Side-chain swaps in a nanobody against ribosomal silencing factor RsfS

The site on RsfS, a ribosomal silencing factor from Calditrichota, poses a problem of mixed chemistry. Aliphatic and aromatic side chains from loops, strands and helices form a greasy surface, interspersed with threonines and charged groups. A binder must cover the hydrocarbon without leaving nearby polar atoms short of partners. All structures and binding outcomes below are computed by a model, and none is measured.

Target sequence: MSSEELARHIIEYAQEKKGHQIVLMNISKLTTIADYFVIVTGDSPTQVKAISDHIDDELRDLGVRSRHKEGYQFLNWVLLDYVDVIVHVLQPHTREFYAIERLWADAEMEYITEEVA

Starting nanobody: QVQLQESGGGLVEAGGSLRLSCLGSGLTSDLLIRGWFRQAPGKEREFVASIFWETGSTNYADSVKGRFTISRDNAKNTVYLQMSSLKPEDTAVYYCAGLMIRLQLVWGQGTQVTVSS

In silico complex, binder last:
């Protein structure tokens, strides 16, 4: 499975648990650490956990396991590391997120529209 | 652990030049982007410039384009901000910032730049 295909699956799984303000960042031209960041917003610790668990569970069913997971203790920012794709599931932090966005200005960003049900 | 240390701030006359330095220490290999923010008294912290560590790609706030240059020295683990054509409105505390792969922000302590008219 290519890193883009993996990222697209992760986006779908996040949307299934009502993750929103989803950003797909192509960082492959900027660093060798990973190809993509997938950034997902959940409105509460409960939703952050639901999104994160769903992504992890669905990928495990496809035989894809994370190399590393962080943030499950407090659920304000969860990181799931799939080597070429790194997933960030977070609650809104407008001040810090503004700084992050400005620092990443050169990354190719795709803002994912909400799924129409 | 990662730490950032600014230096080079001071008093300068309008139209003058000043070079800020930001030395990284600790596990700095995880810093993907480094940059500069500034904060004048009573105002919000604002973006100044950023540089992708691996590629050297740069980005600037409109208010400083053509006057400020961000650069890096990978061997010295240092980011520079060369400021020229300084104006009184450039007076602020300048903060070095680093963004880790895990979307954590690291901030320096700040260095004062004062531009006299």
């Amino acid at each position: 499975m290519s890193s883009e295909e993996l990222a697209r699956h992760i986006i779908e799984y996040a949307q299934e648990k009502k993750g929103h303000q989803i950003v797909l960042m192509n960082i492959s031209k900027l660093t060798t650490i990973a190809d993509y960041f997938v950034i997902v917003t959940g409105d509460s610790p409960t939703q952050v956990k639901a999104i994160s668990d769903h992504i992890d569970d669905e990928l495990r069913d496809l035989g894809v396991r994370s190399r590393h997971k962080e943030g499950y203790q407090f659920l304000n920012w969860v990181l799931l590391d799939y080597v070429d794709v790194i997933v960030h599931v977070l609650q809104p932090h407008t001040r810090e997120f503004y700084a992050i966005e400005r620092l990443w200005a050169d990354a190719e960003m795709e803002y994912i529209t909400e799924e129409v049900a | 652990q990662v730490q950032l240390q600014e230096s080079g701030g001071g008093l300068v006359e309008a139209g003058g030049s000043l070079r800020l330095s930001c030395l990284g220490s600790g596990l700095t290999s995880d810093l993907l982007i480094r940059g500069w923010f500034r904060q004048a008294p009573g105002k919000e912290r604002e973006f100044v410039a950023s540089i992708f560590w691996e590629t050297g790609s740069t980005n600037y706030a409109d208010s400083v384009k053509g006057r400020f240059t961000i650069s890096r020295d990978n061997a010295k683990n240092t980011v520079y901000l060369q400021m020229s054509s300084l104006k009184p409105e450039d007076t602020a505390v300048y903060y070095c910032a680093g963004l880790m792969i895990r979307l954590q922000l690291v901030w320096g302590q700040g260095t004062q730049v004062t531009v006299s008219s």

Numbering runs sequentially along each chain, not by an antibody scheme. Swaps always refer to the binder, and each mutant is built on, and compared with, the best design so far, called the incumbent.

Mutant 1. Carrying F52L/L103I, the predicted complex appears less stable than the incumbent. In the starting design, CDR2 residue F52 rests on target L30 and W104, while CDR3 residue L103 lies against target F37, I39, W77, H88 and I100. The mutant has no reliable pose. Both positions stay hydrophobic, so size or shape may matter, but the effects of the swaps cannot be separated.

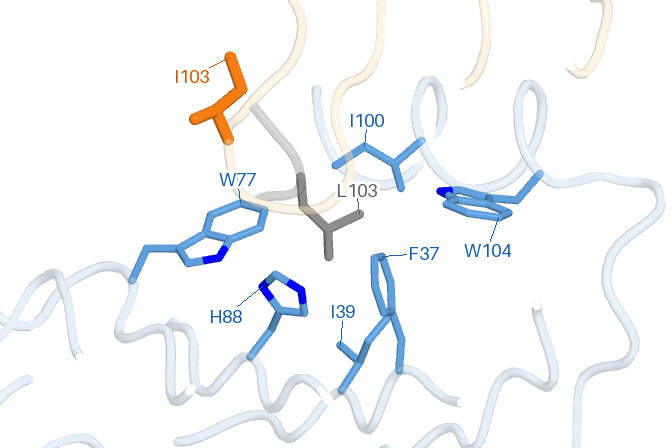
L103I, overlaid on the earlier design's pose, with the old side chain in gray, the new one in orange and target F37, I39, W77, H88, I100 and W104 in blue. Only one of the repeated predictions is pictured each time, with dashes for its possible hydrogen bonds; the text counts only contacts that most of the models share.

Mutant 2. L32F/N59K likely favors complex formation, and the mutant becomes the incumbent. In CDR1, L32 touches target I33 and W104; the phenylalanine keeps I33 and trades W104 for the ring of target F37. In CDR2, N59 meets only target A105, whereas the longer, positive lysine also forms a salt bridge with target D106. Binder I101 loses contact with target I86. Either swap could account for the predicted gain.

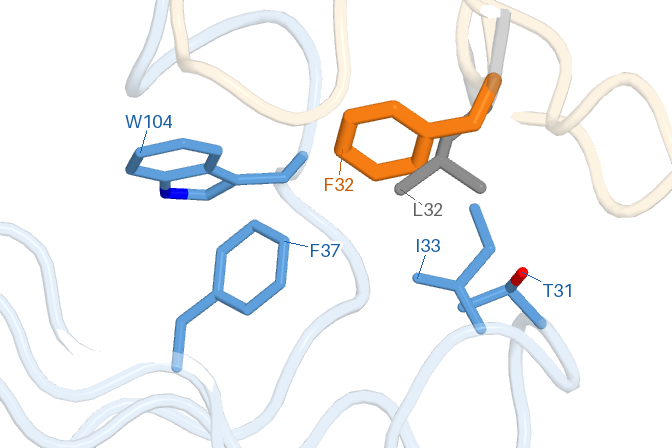
L32F with target T31, I33, F37 and W104.

Mutant 3. The R102I variant's predicted affinity sinks far below the incumbent's. CDR3 residue R102, which forms a salt bridge with target E70 in the starting design, only grazes target E70, W77, L79 and H88 in the incumbent. With isoleucine, no dependable pose emerges. Losing a positive charge near E70 may contribute, but such light contacts do not explain so large a drop.

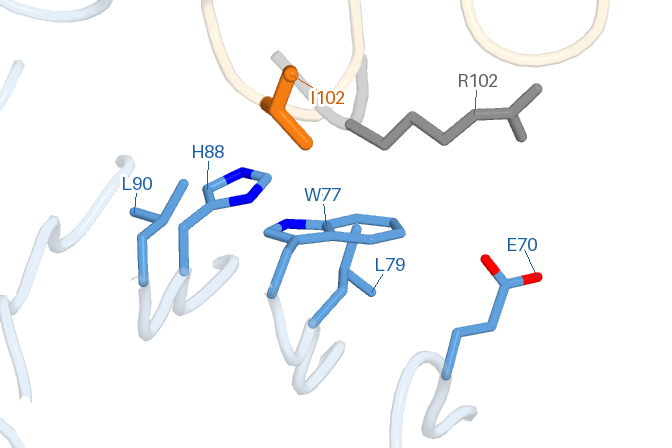
R102I with target E70, W77, L79, H88 and L90.

Mutant 4. With F32V, the modelled complex appears much less stable than the incumbent. The F32 ring lies against target I33 and F37, and the valine mutant cannot be placed with confidence. Valine is hydrophobic but short and branched near the backbone, so it probably lacks the reach to cover this patch.

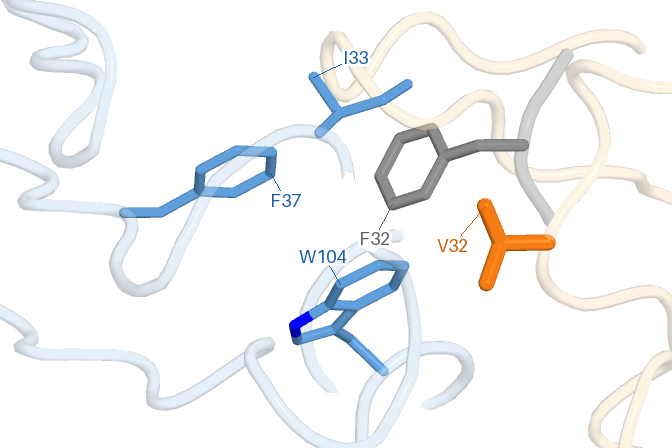
F32V with target I33, F37 and W104.

Mutant 5. F52P/T58A likely disfavors complex formation. Proline at CDR2 position 52 keeps the contact with target L30 but no longer reaches target W104; position 58 has no consistent target contact as either residue. Binder I33 and F47 lose target L103, and the salt bridge from binder E44 to target R95 disappears, although binder I101 regains target I86. Loss of the aromatic ring is a plausible cause, but T58A may share the cost.

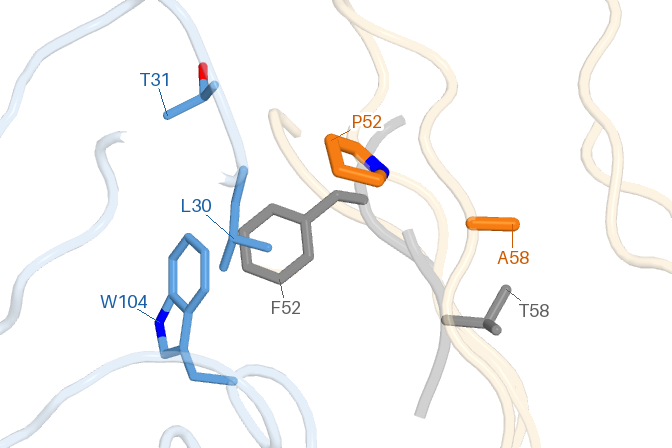
F52P/T58A with target L30, T31 and W104.

Mutant 6. The L105P variant's affinity probably falls well below the incumbent's. L105, in CDR3, leans on the helical target residues E96 and I100, and the proline mutant yields no trustworthy pose. Proline shortens the side chain, removes a backbone NH and restricts the loop, any of which could disturb this packing.

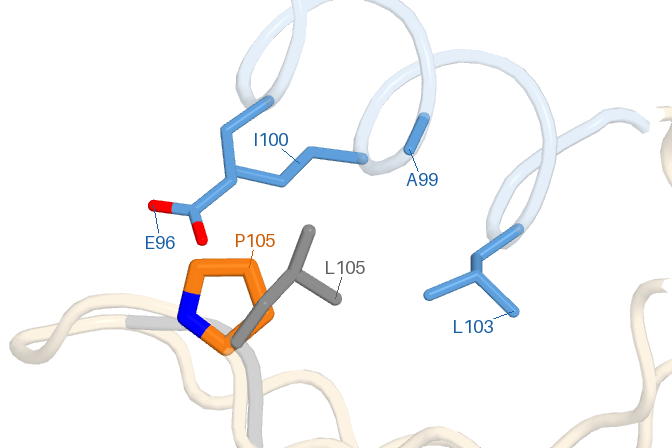
L105P, overlaid on the earlier design's pose, with target E96, A99, I100 and L103.

Mutant 7. Carrying R102G, the predicted complex appears far less stable than the incumbent. The arginine's glancing contacts with target E70, W77, L79 and H88 give way to an uncertain pose. Since both a bulky hydrophobe and glycine fare badly here, arginine's charge or length may matter, perhaps also to the shape of CDR3. The contacts leave this unresolved.

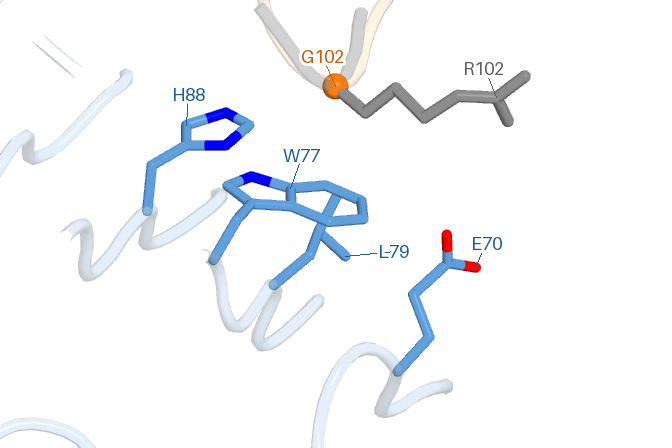
R102G with target E70, W77, L79 and H88.

Mutant 8. F32T/L105V is predicted to disfavor complex formation strongly. The swaps shorten the CDR1 side chain covering target I33 and F37 and the CDR3 side chain covering target E96 and I100, and no reliable pose remains. Threonine is shaped like the valine already tried at position 32 and is more polar, so it may suffice for the loss. The effect of L105V alone is unknown.

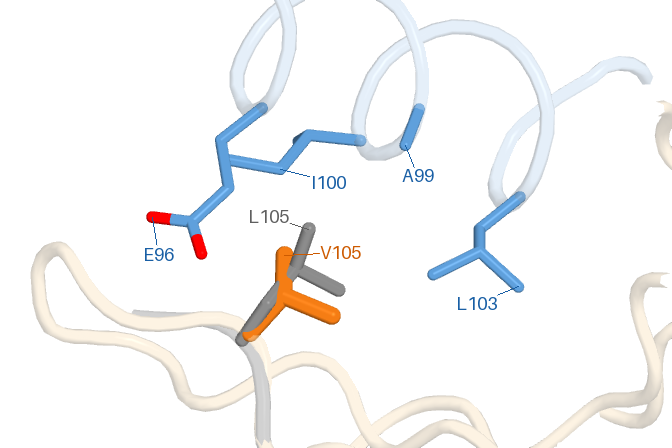
L105V, overlaid on the earlier design's pose, with target E96, A99, I100 and L103.

Mutant 9. The F32L variant's affinity probably sinks below the incumbent's. Restoring the original leucine keeps the contact with target I33 but gives up target F37, while binder L99 picks up target L103. Because K59 stays in place, this reversal isolates a predicted benefit from F32, plausibly through ring-to-ring packing. Leucine costs less than the shorter valine, consistent with a need for reach.

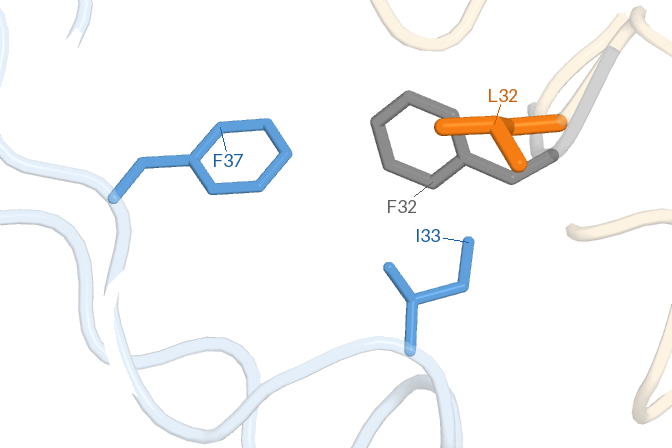
F32L with target I33 and F37.

Mutant 10. With S50A, the computed complex appears less stable than the incumbent. S50, in CDR2, touches target L103 and hydrogen-bonds to its backbone. Alanine keeps the packing but has no hydroxyl for the bond, and the salt bridge between binder E44 and target R95 also goes. The serine probably helps by satisfying a polar backbone group amid hydrophobic side chains.

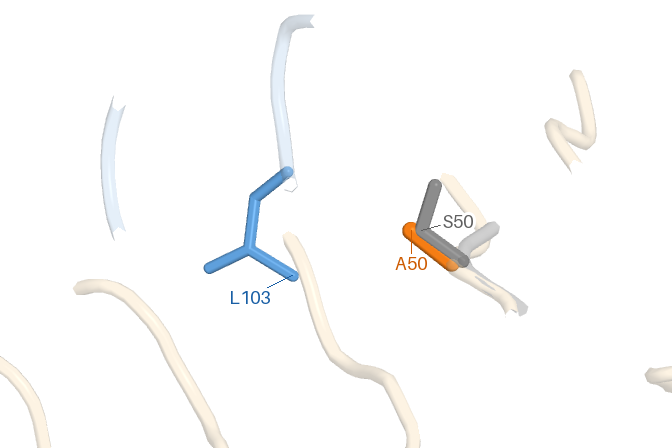
S50A with target L103.

Mutant 11. I33S likely disfavors complex formation by a wide margin. Binder I33, in CDR1, sits against target L103 and W104, and with serine the model finds no convincing pose. A small, polar side chain would be expected to leave that leucine and tryptophan poorly covered.

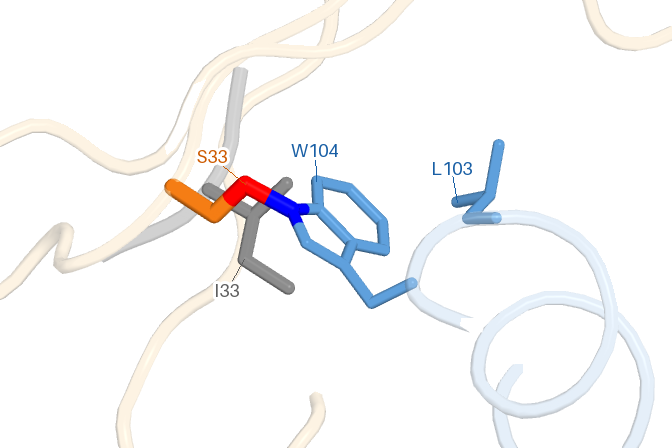
I33S with target L103 and W104.

Mutant 12. The I101F variant's predicted affinity drops far below the incumbent's. CDR3 residue I101 contacts target I33, and the phenylalanine mutant has no dependable pose. The ring may crowd a patch that binder F32 already occupies, although no clash is established. Added hydrophobic bulk is evidently not enough here.

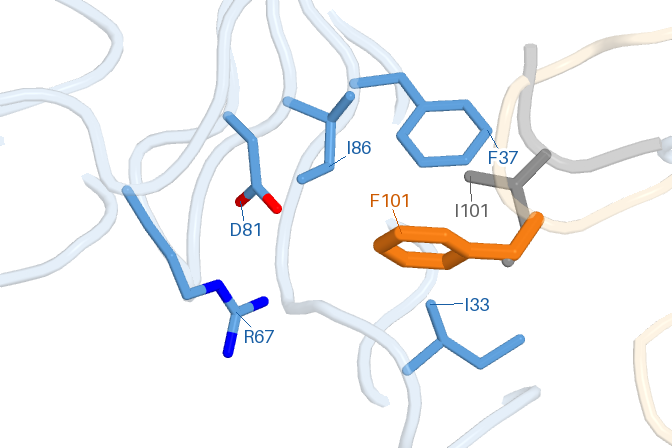
I101F with target I33, F37, R67, D81 and I86.

Mutant 13. Carrying S57L/L103V, the modelled complex appears much less stable than the incumbent. S57, in CDR2, only brushes target L30, while binder L103 lies against target F37, H88 and W104. The mutant's pose is uncertain. Valine may underfill the space among those rings, or leucine may crowd position 57. Both mutants that replace binder L103 rank lower, but each carries a second swap.

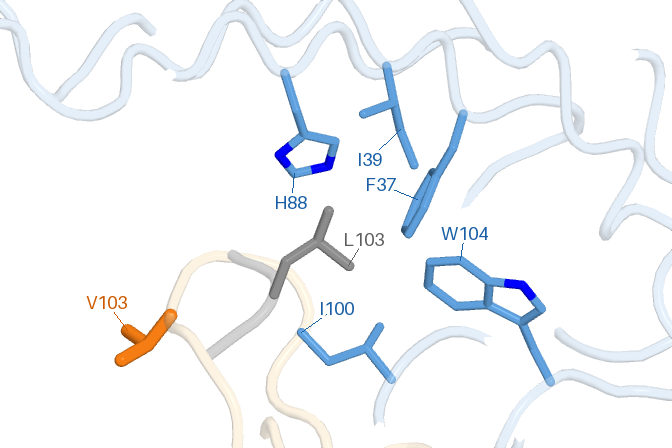
L103V, overlaid on the earlier design's pose, with target F37, I39, H88, I100 and W104.

Mutant 14. F32V/T55Y is expected to disfavor complex formation sharply. F32 covers target I33 and F37, and CDR2 residue T55 both touches target L30 and hydrogen-bonds to its backbone. No reliable pose is found for the mutant. F32V alone already produces a large predicted loss, so this result says little about tyrosine at position 55.

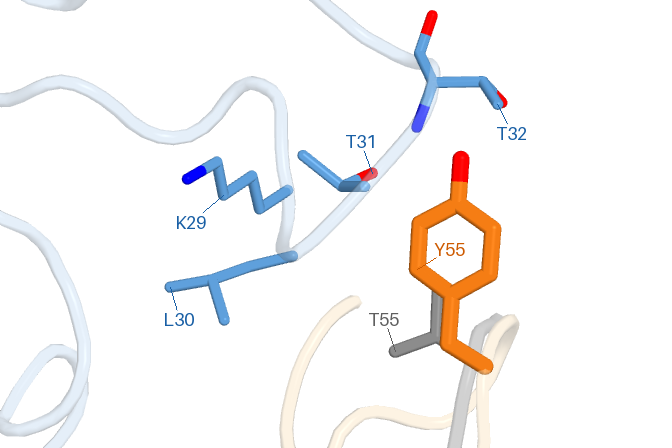
T55Y with target K29, L30, T31 and T32.

Mutant 15. The F52W variant's affinity probably rises far above the incumbent's, and this mutant takes its place. Tryptophan keeps the phenylalanine's contacts with target L30 and W104, extends to target I27, T31 and D106, and hydrogen-bonds to D106. The indole appears to suit this mixed surface, offering a broad face to the hydrocarbon and an NH to the aspartate. The gain comes despite the loss of the salt bridges from binder K59 to target D106 and from binder E44 to target R95, and of binder L103's contact with target F37.

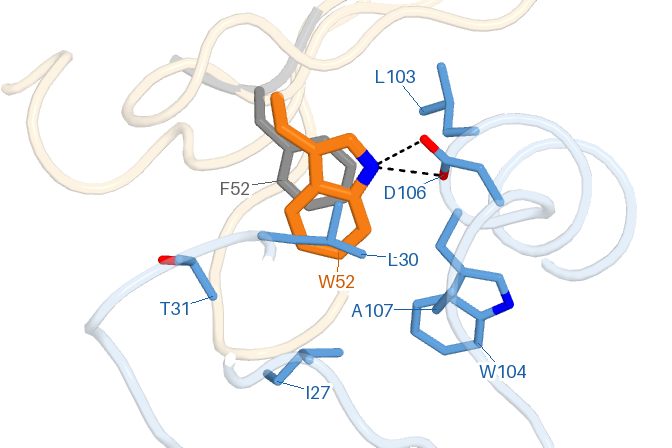
F52W with target I27, L30, T31, L103, W104, D106 and A107.

Mutant 16. With K59N/I101P, the predicted complex appears far less stable than the new incumbent. Asparagine at position 59 keeps target A105 but loses D106. Proline at 101 still touches target I33 and adds a hydrogen bond from its backbone to target H88. Binder E54 gains packing with target T31, but binder F37 loses target A99, and W52 loses both its packing and its hydrogen bond with D106. Weaker engagement of D106 may contribute, though this mutant cannot apportion the loss between the swaps.

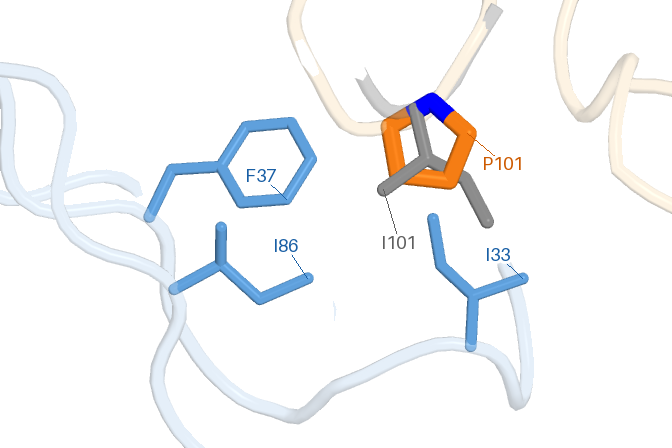
I101P with target I33, F37 and I86.

Mutant 17. T55A likely leaves complex formation about unaffected, and the incumbent stays. Alanine still touches target L30 but cannot form the threonine's hydrogen bond to that residue's backbone. Binder E54 gains packing with target T31, while W52 loses packing with target D106. Unlike the bond from S50, this one seems dispensable, perhaps because water can replace it.

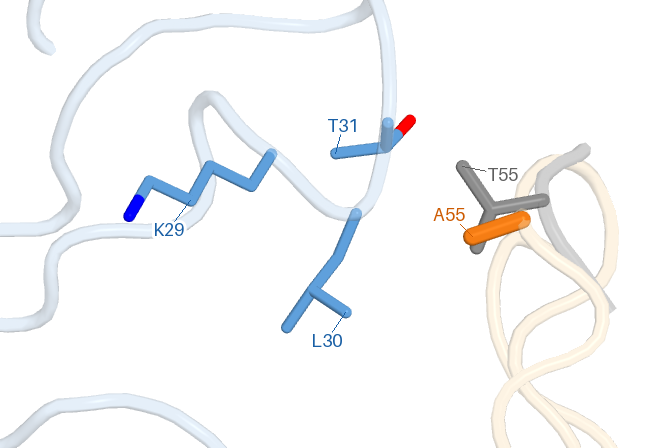
T55A with target K29, L30 and T31.

Mutant 18. The F32Y variant's affinity probably sinks far below the incumbent's. Tyrosine retains the contacts with target I33 and F37 and even adds a hydrogen bond to target W104, so the contacts alone do not explain the drop. One possibility is that burying the hydroxyl costs more than the bond repays. Taken with the smaller residues tried here, this suggests that position 32 needs both reach and a nonpolar tip.

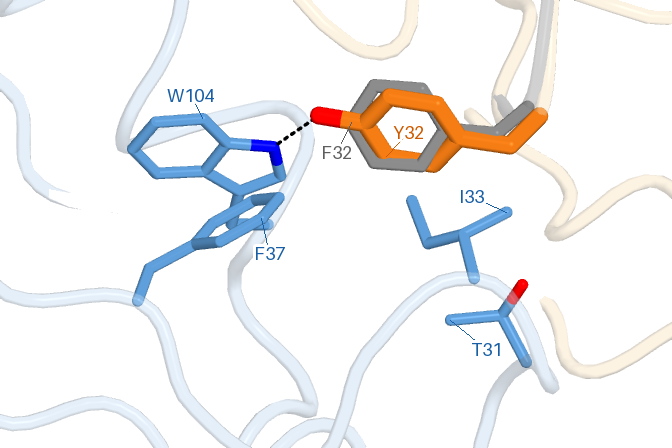
F32Y with target T31, I33, F37 and W104.

Mutant 19. Carrying I101P alone, the computed complex appears much less stable than the incumbent. Proline still meets target I33, and binder E54 gains packing with target T31, but W52 loses packing with target D106 and binder W107 loses target A99. Proline may distort CDR3 and shift the binder. This swap is sufficient for a large predicted loss, so mutant 16 does not establish a cost for K59N.

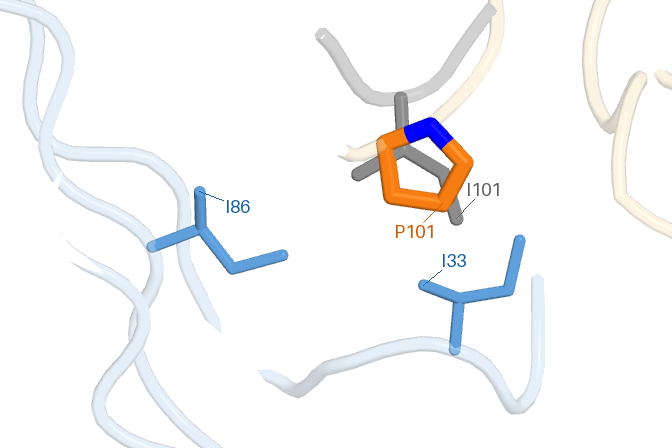
I101P with target I33 and I86.

The best design overall is mutant 15, which carries L32F/F52W/N59K. Its modelled interface is confident, and its predicted binding is far better than that of the starting nanobody.

Final sequence: QVQLQESGGGLVEAGGSLRLSCLGSGLTSDLFIRGWFRQAPGKEREFVASIWWETGSTKYADSVKGRFTISRDNAKNTVYLQMSSLKPEDTAVYYCAGLMIRLQLVWGQGTQVTVSS

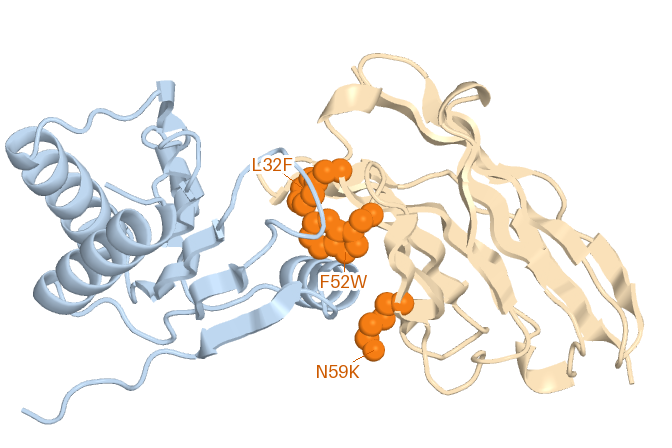
The whole final complex, with the target in pale blue, the binder in pale orange and the side chains changed by L32F/F52W/N59K as orange spheres.

For this target, the predictions favor closely fitted hydrophobic packing with a few well-placed polar groups. Binder position 52 does best with tryptophan, which spans target I27, L30 and W104 and hydrogen-bonds to D106. Position 32 favors phenylalanine against target I33 and F37. Binder I33 on target L103 and W104, I101 on target I33, and L105 on target E96 and I100 are best kept as sizeable aliphatic residues. Binder L103, among target W77, H88 and W104, is also worth retaining, although it is never swapped alone.

Among the polar positions, the predictions favor S50 for its bond to the target backbone, and R102 for reasons the contacts leave unclear. K59 is carried forward without separate evidence of benefit, and position 55 tolerates alanine. They weigh against smaller side chains or tyrosine at 32, serine at 33, alanine at 50, phenylalanine at 101, isoleucine or glycine at 102, and proline at 101 or 105. Neither extra bulk nor an extra hydrogen bond ensures a predicted gain, and each appears to help only where it matches the target surface opposite.